Researcher: The target is the TRAM domain of RimO, the ribosomal protein uS12 methylthiotransferase, from Streptomyces avermitilis.

Target sequence: EERVGETVHVLVESIDDEEGAVGRAEHQAPETDGQVLFTSGEGLTVGRMVEAKVVGTEGVDLVAEPLP

Starting antibody Fv, numbered sequentially along each chain: VH: EVQLVESGGGLVQPGGSLRLSCAASGFTKRMRRMNWVRQAPGKGLEWVGEIFKLGDYSTTHYAESVKGRFTISRDDSKNSLYLQMNSLKTEDTAVYYCARLRSRRIYGGPRPTQDSPWGQGTTVTVSS VL: DIVMTQTPLSLSVTPGQPASISCKSSQSLLDGNGSINFNWVLQKPGQSPQRLIYEASNRDSGVPDRFSGSGSGTDFTLKISRVEAEDVGVYYCMQYSGGYTFGQGTKLEIK

Co-folded model of the target and the binder:
Amino acid sequence: EERVGETVHVLVESIDDEEGAVGRAEHQAPETDGQVLFTSGEGLTVGRMVEAKVVGTEGVDLVAEPLP
Amino acid sequence: EVQLVESGGGLVQPGGSLRLSCAASGFTKRMRRMNWVRQAPGKGLEWVGEIFKLGDYSTTHYAESVKGRFTISRDDSKNSLYLQMNSLKTEDTAVYYCARLRSRRIYGGPRPTQDSPWGQGTTVTVSS
Amino acid sequence: DIVMTQTPLSLSVTPGQPASISCKSSQSLLDGNGSINFNWVLQKPGQSPQRLIYEASNRDSGVPDRFSGSGSGTDFTLKISRVEAEDVGVYYCMQYSGGYTFGQGTKLEIK
Repeated sequence: EERVGETVHVLVESIDDEEGAVGRAEHQAPETDGQVLFTSGEGLTVGRMVEAKVVGTEGVDLVAEPLP
Repeated sequence: EVQLVESGGGLVQPGGSLRLSCAASGFTKRMRRMNWVRQAPGKGLEWVGEIFKLGDYSTTHYAESVKGRFTISRDDSKNSLYLQMNSLKTEDTAVYYCARLRSRRIYGGPRPTQDSPWGQGTTVTVSS
Repeated sequence: DIVMTQTPLSLSVTPGQPASISCKSSQSLLDGNGSINFNWVLQKPGQSPQRLIYEASNRDSGVPDRFSGSGSGTDFTLKISRVEAEDVGVYYCMQYSGGYTFGQGTKLEIK
């Protein structure tokens, strides 16, 4: 189902200069849901929860913009 | 190991256009960030531009010297990167490389294998 | 724009002797996350550029241990403890803290 425009709460798991920052949404089931791929890793800290707006998808993963 | 091969270079008059291609092979992960770099004859390296693509999201950035004249695009289904060059000037004469320029680092995870491929280059000559 | 200044621009070295190349940036390349946005790139004669050192001090795979890099702010150094004939080429520093900028290059030749 289309989730674009939805705000999600995401635990930042890693920041990768080439692959982008990656997290897991607060309510995702372990092992069965995709990851959240951040459009920017700027200002993110691994291990922190951030809000992000879903702007697209890549396969099973969500693509999201971190919110200020 | 990712290998990059550029093509599409040639001789063109000022004001003309060319489209360069960069074919990627051996890709084991998505190459989300790719760059074009050029080198004028006998000169140093000059960054041209960058594309960052994440699924259907993408952004591009350009050196001031080419902004408005050059456009970077990519077609992930063909593992290809493109540089559309319009309104060419003699100063654009160079060997053009596609490359991955940054180191990879992952905070909160193991250090990834480093790979920073450069293609062999394609020559663009802009001459009246 | 972040300016990258290399010294010297040309270096002629007797085989077996050390070499040192300096690169200074107009702004610190150490960001708030502890990242060092600085690499060394080598272009051997007739070849494409290739990365040599990433994040100021880490050798890429296959780079001999006679190459070492240091620096974390604005002053960066590449050292070759014993220059060999295969080391000839042009060495470029580069930054990616703000856009991308290469230094002018240092041409290393064998005397």

Modeller: All the structures and outcomes here are computed, with each design judged at its predicted interface, and nothing is measured.

Researcher: VL Tyr96, in CDR-L3, has no stable contact with the target. What does Y96R do?

Modeller: The variant ranks higher and becomes the template, the design that further edits build on. VL Arg96 lies against target Asp17 and forms a salt bridge with it, so a positive charge probably suits this acidic loop. The pose also shifts: VH Met31, Phe52 and Ser103 gain contacts with target Glu18, Gly20 and Asp17, respectively, while VH Arg104 leaves Asp16 and Glu18, and VH Arg105 loses its backbone hydrogen bond to Asp17.

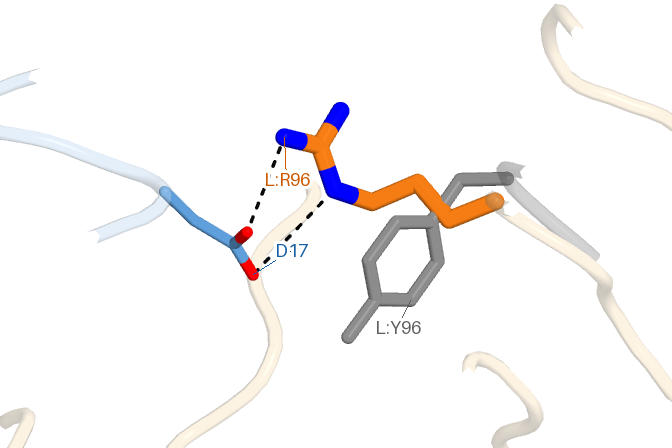
VL Y96R beside target Asp17, with the old binder laid onto the new pose, the old side chain gray, the new one orange and the target blue. The close-ups each come from a single predicted structure, whose polar contacts are dashed; only those that persist from model to model count as bonds in the text.

Researcher: That leaves VH Arg104, in CDR-H3, without a regular partner. What about R104G?

Modeller: The ranking is about the same, so the template stays. The VH Gly104 backbone hydrogen-bonds to target Asp17, and VH Arg102 settles against that residue too. However, VH Phe52 loses target Gly20 and VH Tyr107 loses target Val46, so gains and losses may cancel.

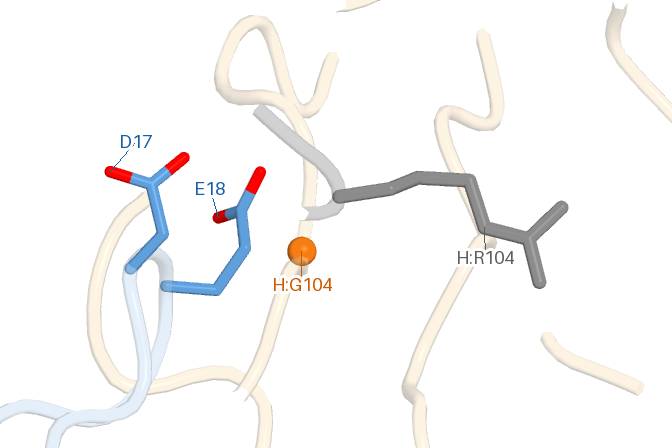
VH R104G with target Asp17 and Glu18, the old binder laid onto the new pose.

Researcher: VL Ser97 makes no lasting contact either. How does S97R fare?

Modeller: Its predicted effect is neutral, and it is not kept. VH Arg104 gains a backbone hydrogen bond to target Asp17, but VL Arg97 itself finds no partner. Extra positive charge alone seems insufficient.

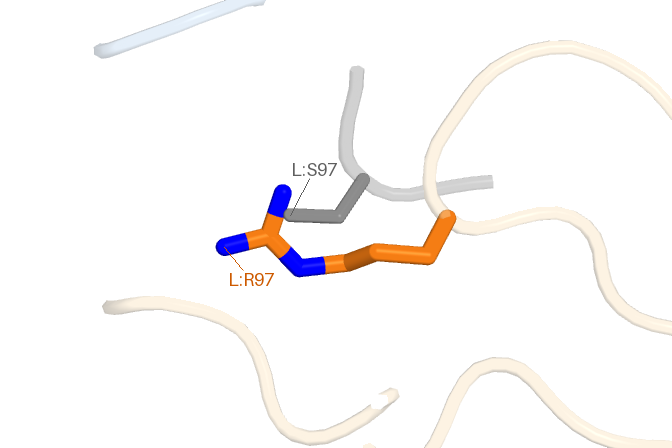
VL S97R, with no target residue close enough to draw.

Researcher: VL Asn33, in CDR-L1, hydrogen-bonds to the backbone of target Leu44 and Val46 and rests on Thr45, while VL Arg96 pairs with Asp17. What happens with VL N33S/R96Y?

Modeller: It ranks lower, and neither edit is carried forward. Both new residues lack stable contacts. The pose shifts, restoring some of the starting CDR-H3 contacts but losing those of VH Met31 and Ser103. Undoing the favorable arginine probably contributes. Serine may also be too short to reach the target backbone, but its share cannot be separated.

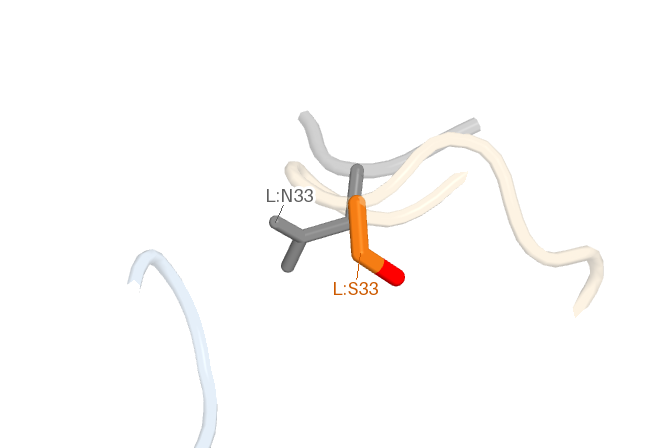
VL N33S, the old binder laid onto the new pose, with no target residue near enough to draw.

Researcher: And VH G109Y with VL R96H? The glycine has no consistent contact, and the arginine has its bridge to target Asp17.

Modeller: The predicted effect is strongly negative, so the template is unchanged. No reliable pose emerges, leaving no new contacts to interpret. Histidine is shorter than arginine and mostly uncharged, and tyrosine could disturb a loop shape that needs glycine. Either or both might be responsible.

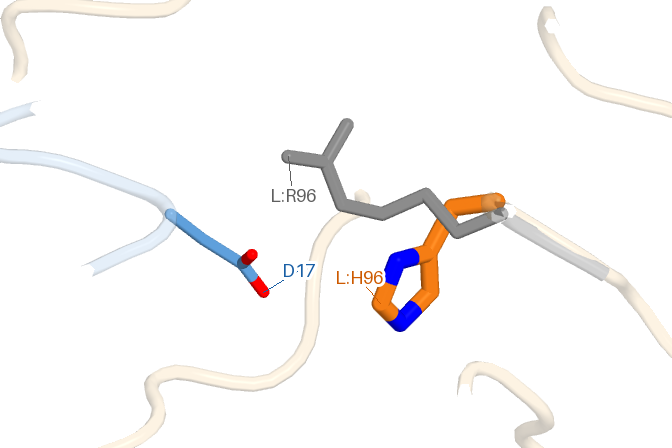
VL R96H near target Asp17, the variant laid onto the template's pose.

Researcher: VH Arg111 forms a salt bridge with target Glu19. What comes of R111H?

Modeller: This variant ranks about level with the template and is set aside. VH His111 holds no target residue, and VH Met31 loses its contact with target Glu18. That salt bridge appears dispensable, perhaps because exposed charges are already well satisfied by water.

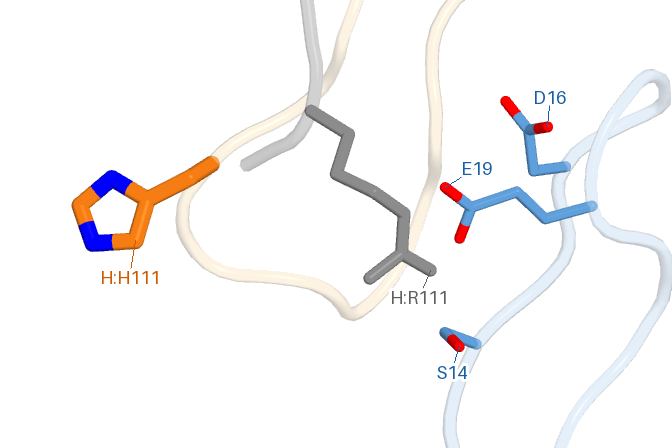
VH R111H with target Ser14, Asp16 and Glu19.

Researcher: In CDR-H2, the backbone of VH Gly55 hydrogen-bonds to target Glu58. What does G55K change?

Modeller: Very little in the ranking, so glycine stays. VH Lys55 keeps the hydrogen bond and also leans on Glu58, without forming a salt bridge. Elsewhere, VH Arg104 pairs with target Asp17 and VH Tyr107 loses target Val46. A backbone bond can survive a change of side chain, which may explain the tolerance.

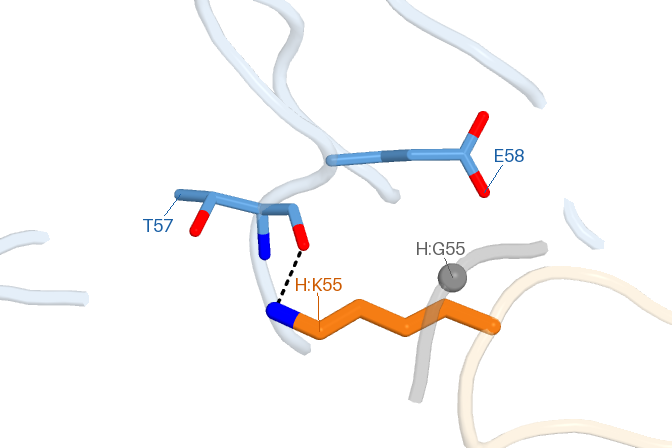
VH G55K beside target Thr57 and Glu58.

Researcher: Its neighbor, VH Leu54, sits against target Leu37 and Val63. How does L54M compare?

Modeller: The two designs rank about equally, and the edit is not adopted. VH Met54 keeps both contacts and reaches target Phe38 as well, while VH Arg104 comes against target Asp17. The flexible methionine seems to fit this hydrophobic patch, but its extra reach brings no predicted benefit.

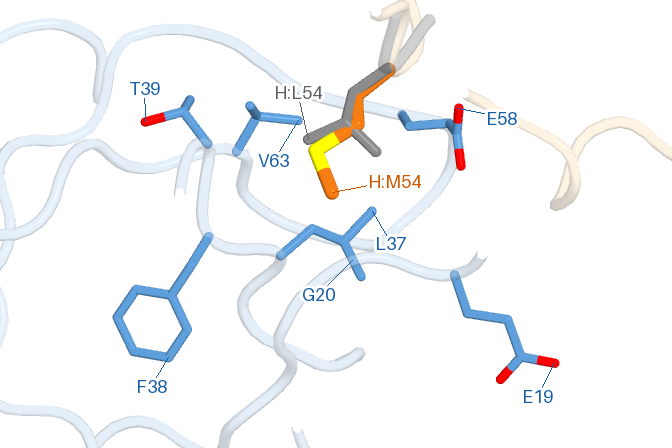
VH L54M among target residues including Leu37, Phe38 and Val63.

Researcher: What if VH L54V replaces that same leucine on target Leu37 and Val63?

Modeller: The predicted effect is positive, and the template now carries VH L54V alongside VL Y96R. VH Val54 touches target Leu37, Thr39 and Val63. A compact, beta-branched side chain may fit these strands more neatly than leucine or methionine. VH Arg104 also gains contact with target Asp17 and a salt bridge to Glu42, so the benefit need not be entirely local.

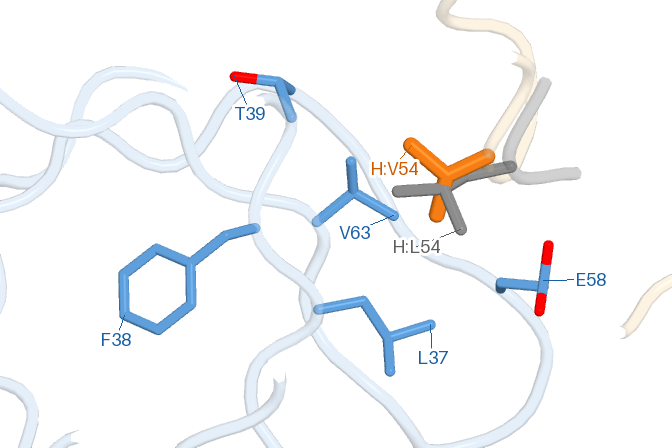
VH L54V among target residues including Leu37, Thr39 and Val63.

Researcher: VH Arg105 only grazes target Ile15. What is the effect of R105G?

Modeller: The ranking hardly moves, and the template stays. VH Gly105 brushes Ile15 just as lightly, suggesting that the arginine side chain contributes little in this pose.

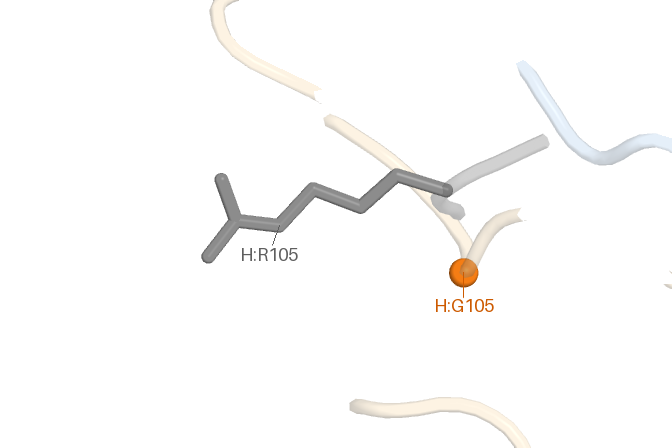
VH R105G, with no target residue within drawing range.

Researcher: VH Arg104 now lies against target Asp17 and bridges to Glu42. What does R104G do on this template?

Modeller: Here it ranks lower and is dropped. VH Gly104 again makes a backbone hydrogen bond to Asp17. VH Arg102 and Arg105 gain contacts with the acidic loop, but Arg102 loses its salt bridge to target Asp16, and VH Arg33 loses its backbone bond to target Glu18. The edit is neutral when Arg104 has no partner, so the cost probably comes from removing a side chain that is now engaged.

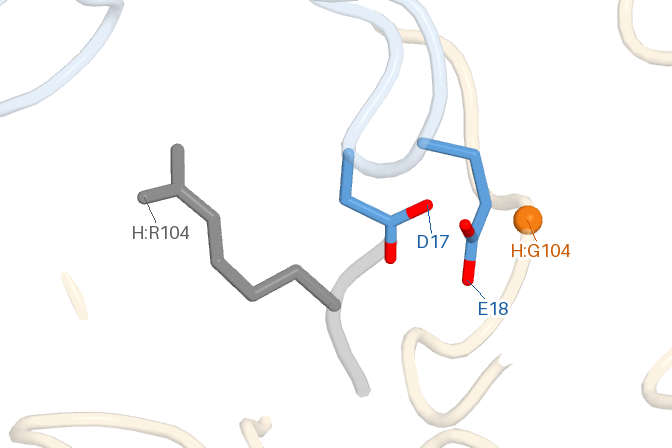
VH R104G near target Asp17 and Glu18, the old binder overlaid on the new pose.

Researcher: Consider VH R32M/R104Y. Arg32, in CDR-H1, hydrogen-bonds to the backbone of target Glu18 and Glu19, rests on Glu19 and forms a salt bridge with Glu58. Arg104 has its contacts with target Asp17 and Glu42.

Modeller: That variant ranks far lower, so both arginines stay. VH Met32 only skims target Glu18, while VH Tyr104 lies against Ile15 and Asp17. VH Arg30 picks up target Leu37 and Asp61, apparently without compensating. Losing the Arg32 link between the acidic loop and Glu58 is a plausible cause, though neither edit is isolated.

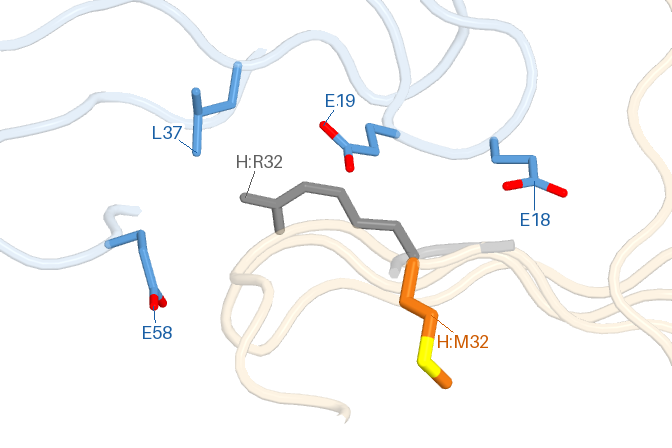
VH R32M with target Glu18, Glu19, Leu37 and Glu58.

Researcher: VL Ser97 still has no stable contact. How does S97R fare on the current template?

Modeller: Once more the predicted effect is neutral, and serine is retained. VL Arg97 again makes no lasting contact, so its charge probably has little to act on.

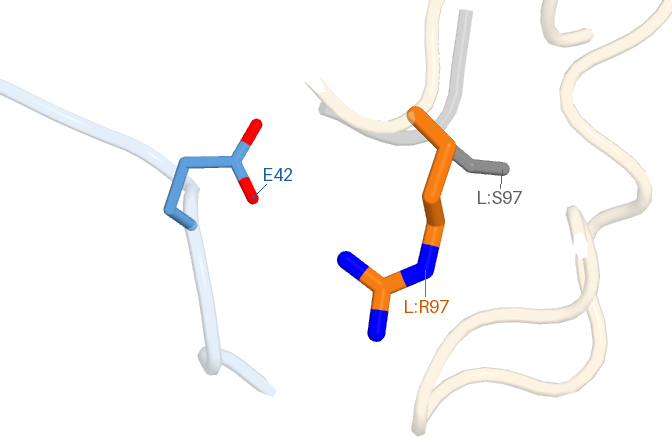
VL S97R with target Glu42.

Researcher: VH Ser103 hydrogen-bonds to target Asp17 through both backbone and side chain. What about S103T?

Modeller: It ranks roughly even with the template and is not kept. VH Thr103 retains only the backbone bond. VL Arg96 regains close contact with Asp17, while VH Arg104 loses its bridge to target Glu42. The serine's side-chain bond may be minor, or its loss may be offset.

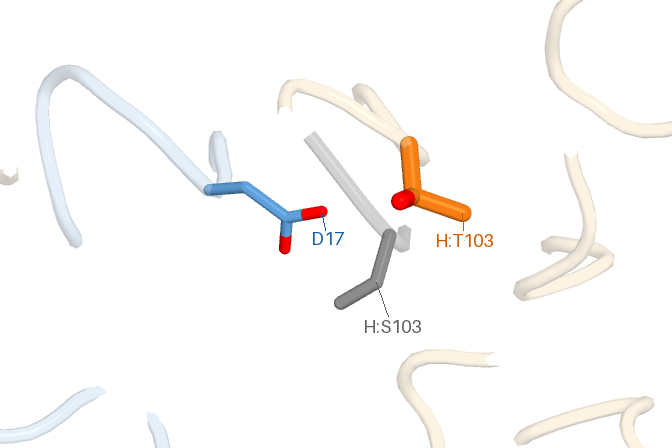
VH S103T beside target Asp17.

Researcher: What happens with VH R105G/R111L? Arg105 just brushes target Ile15, and Arg111 has no regular partner in this template.

Modeller: The pair ranks higher, and both edits join the template. VH Gly105 only grazes target Asp16, and VH Leu111 makes no stable contact. VH Arg102 gains a salt bridge to target Glu19, while VH Arg100 loses its packing against Glu18 and VH Arg104 its bridge to Glu42. These contacts do not clearly explain the gain. Since R105G alone is neutral, R111L seems to matter, by itself or together with the glycine, perhaps by changing how CDR-H3 settles.

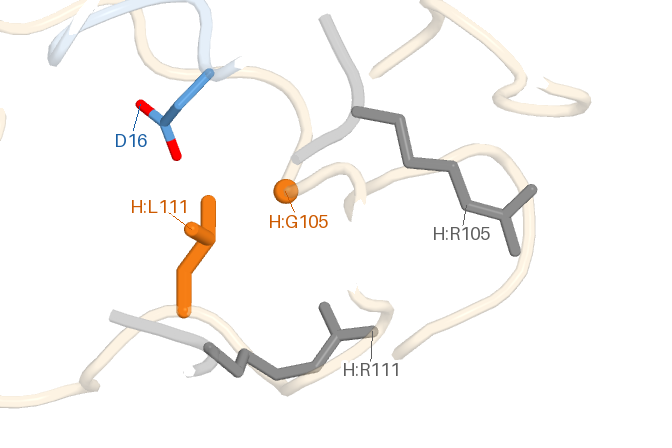
VH R105G/R111L with target Asp16.

Researcher: And VH G55Y/R104N? Gly55 has its backbone bond to target Glu58, and Arg104 now rests on target Asp17 and forms a salt bridge with it.

Modeller: The predicted effect is large and negative, so the template stands. VH Tyr55 touches target Val63 but lacks the Glu58 bond, and VH Asn104 has no stable contact. VH Tyr57 gains target Val55, while VH Arg32 loses its bridge to Glu58. Lysine is tolerated at VH position 55, so any harm there may come from the bulky ring. The lost charge at position 104 could matter just as much.

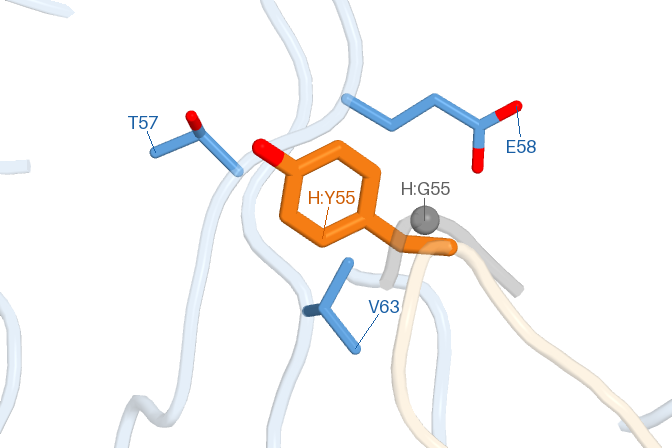
VH G55Y with target Thr57, Glu58 and Val63.

Researcher: Which design is best overall?

Modeller: The one carrying VL Y96R and VH L54V/R105G/R111L. It ranks far higher than the start, and its predicted interface is moderately confident.

Its sequence: VH: EVQLVESGGGLVQPGGSLRLSCAASGFTKRMRRMNWVRQAPGKGLEWVGEIFKVGDYSTTHYAESVKGRFTISRDDSKNSLYLQMNSLKTEDTAVYYCARLRSRGIYGGPLPTQDSPWGQGTTVTVSS VL: DIVMTQTPLSLSVTPGQPASISCKSSQSLLDGNGSINFNWVLQKPGQSPQRLIYEASNRDSGVPDRFSGSGSGTDFTLKISRVEAEDVGVYYCMQRSGGYTFGQGTKLEIK

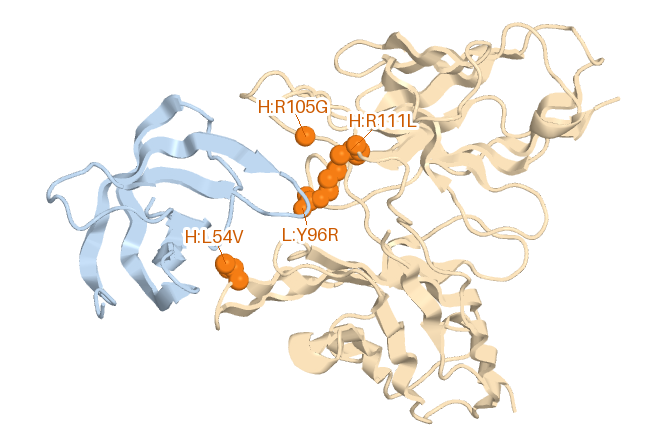
The whole final complex, with the target pale blue, the binder pale orange and the side chains that differ from the start as orange spheres.

Researcher: What does this target want from a binder?

Modeller: The predictions favor well-placed arginines around the target's acidic stretch from Asp16 to Glu19. VH Arg32 links that loop's backbone to target Glu58, and VH Arg33 adds further hydrogen bonds to the loop's backbone. VH Arg100 pairs with target Glu18, VH Arg102 with Asp16 and Glu19, and VH Arg104 with Asp17, which VH Ser103 also holds. Arginine is favored over tyrosine at VL position 96, although its Asp17 contact is not a stable feature of the best design.

Beside those charges, they favor a compact hydrophobic valine at VH position 54 against target Leu37 and Val63, and a residue at VH position 55 that preserves the backbone bond to Glu58. VH Phe52 and Tyr57 cover target Thr39, while VH Tyr107 and VL Asn33 hold the loop around target Val46.

Positive charge is not rewarded everywhere: arginine adds nothing at VL position 97, and glycine and leucine together are preferred to the arginines at VH positions 105 and 111. The predictions argue against removing an engaged VH Arg104, and against paired edits that give up the contacts of VH Arg32, VH Gly55, VL Asn33 or VL Arg96, though the blame within each pair remains uncertain.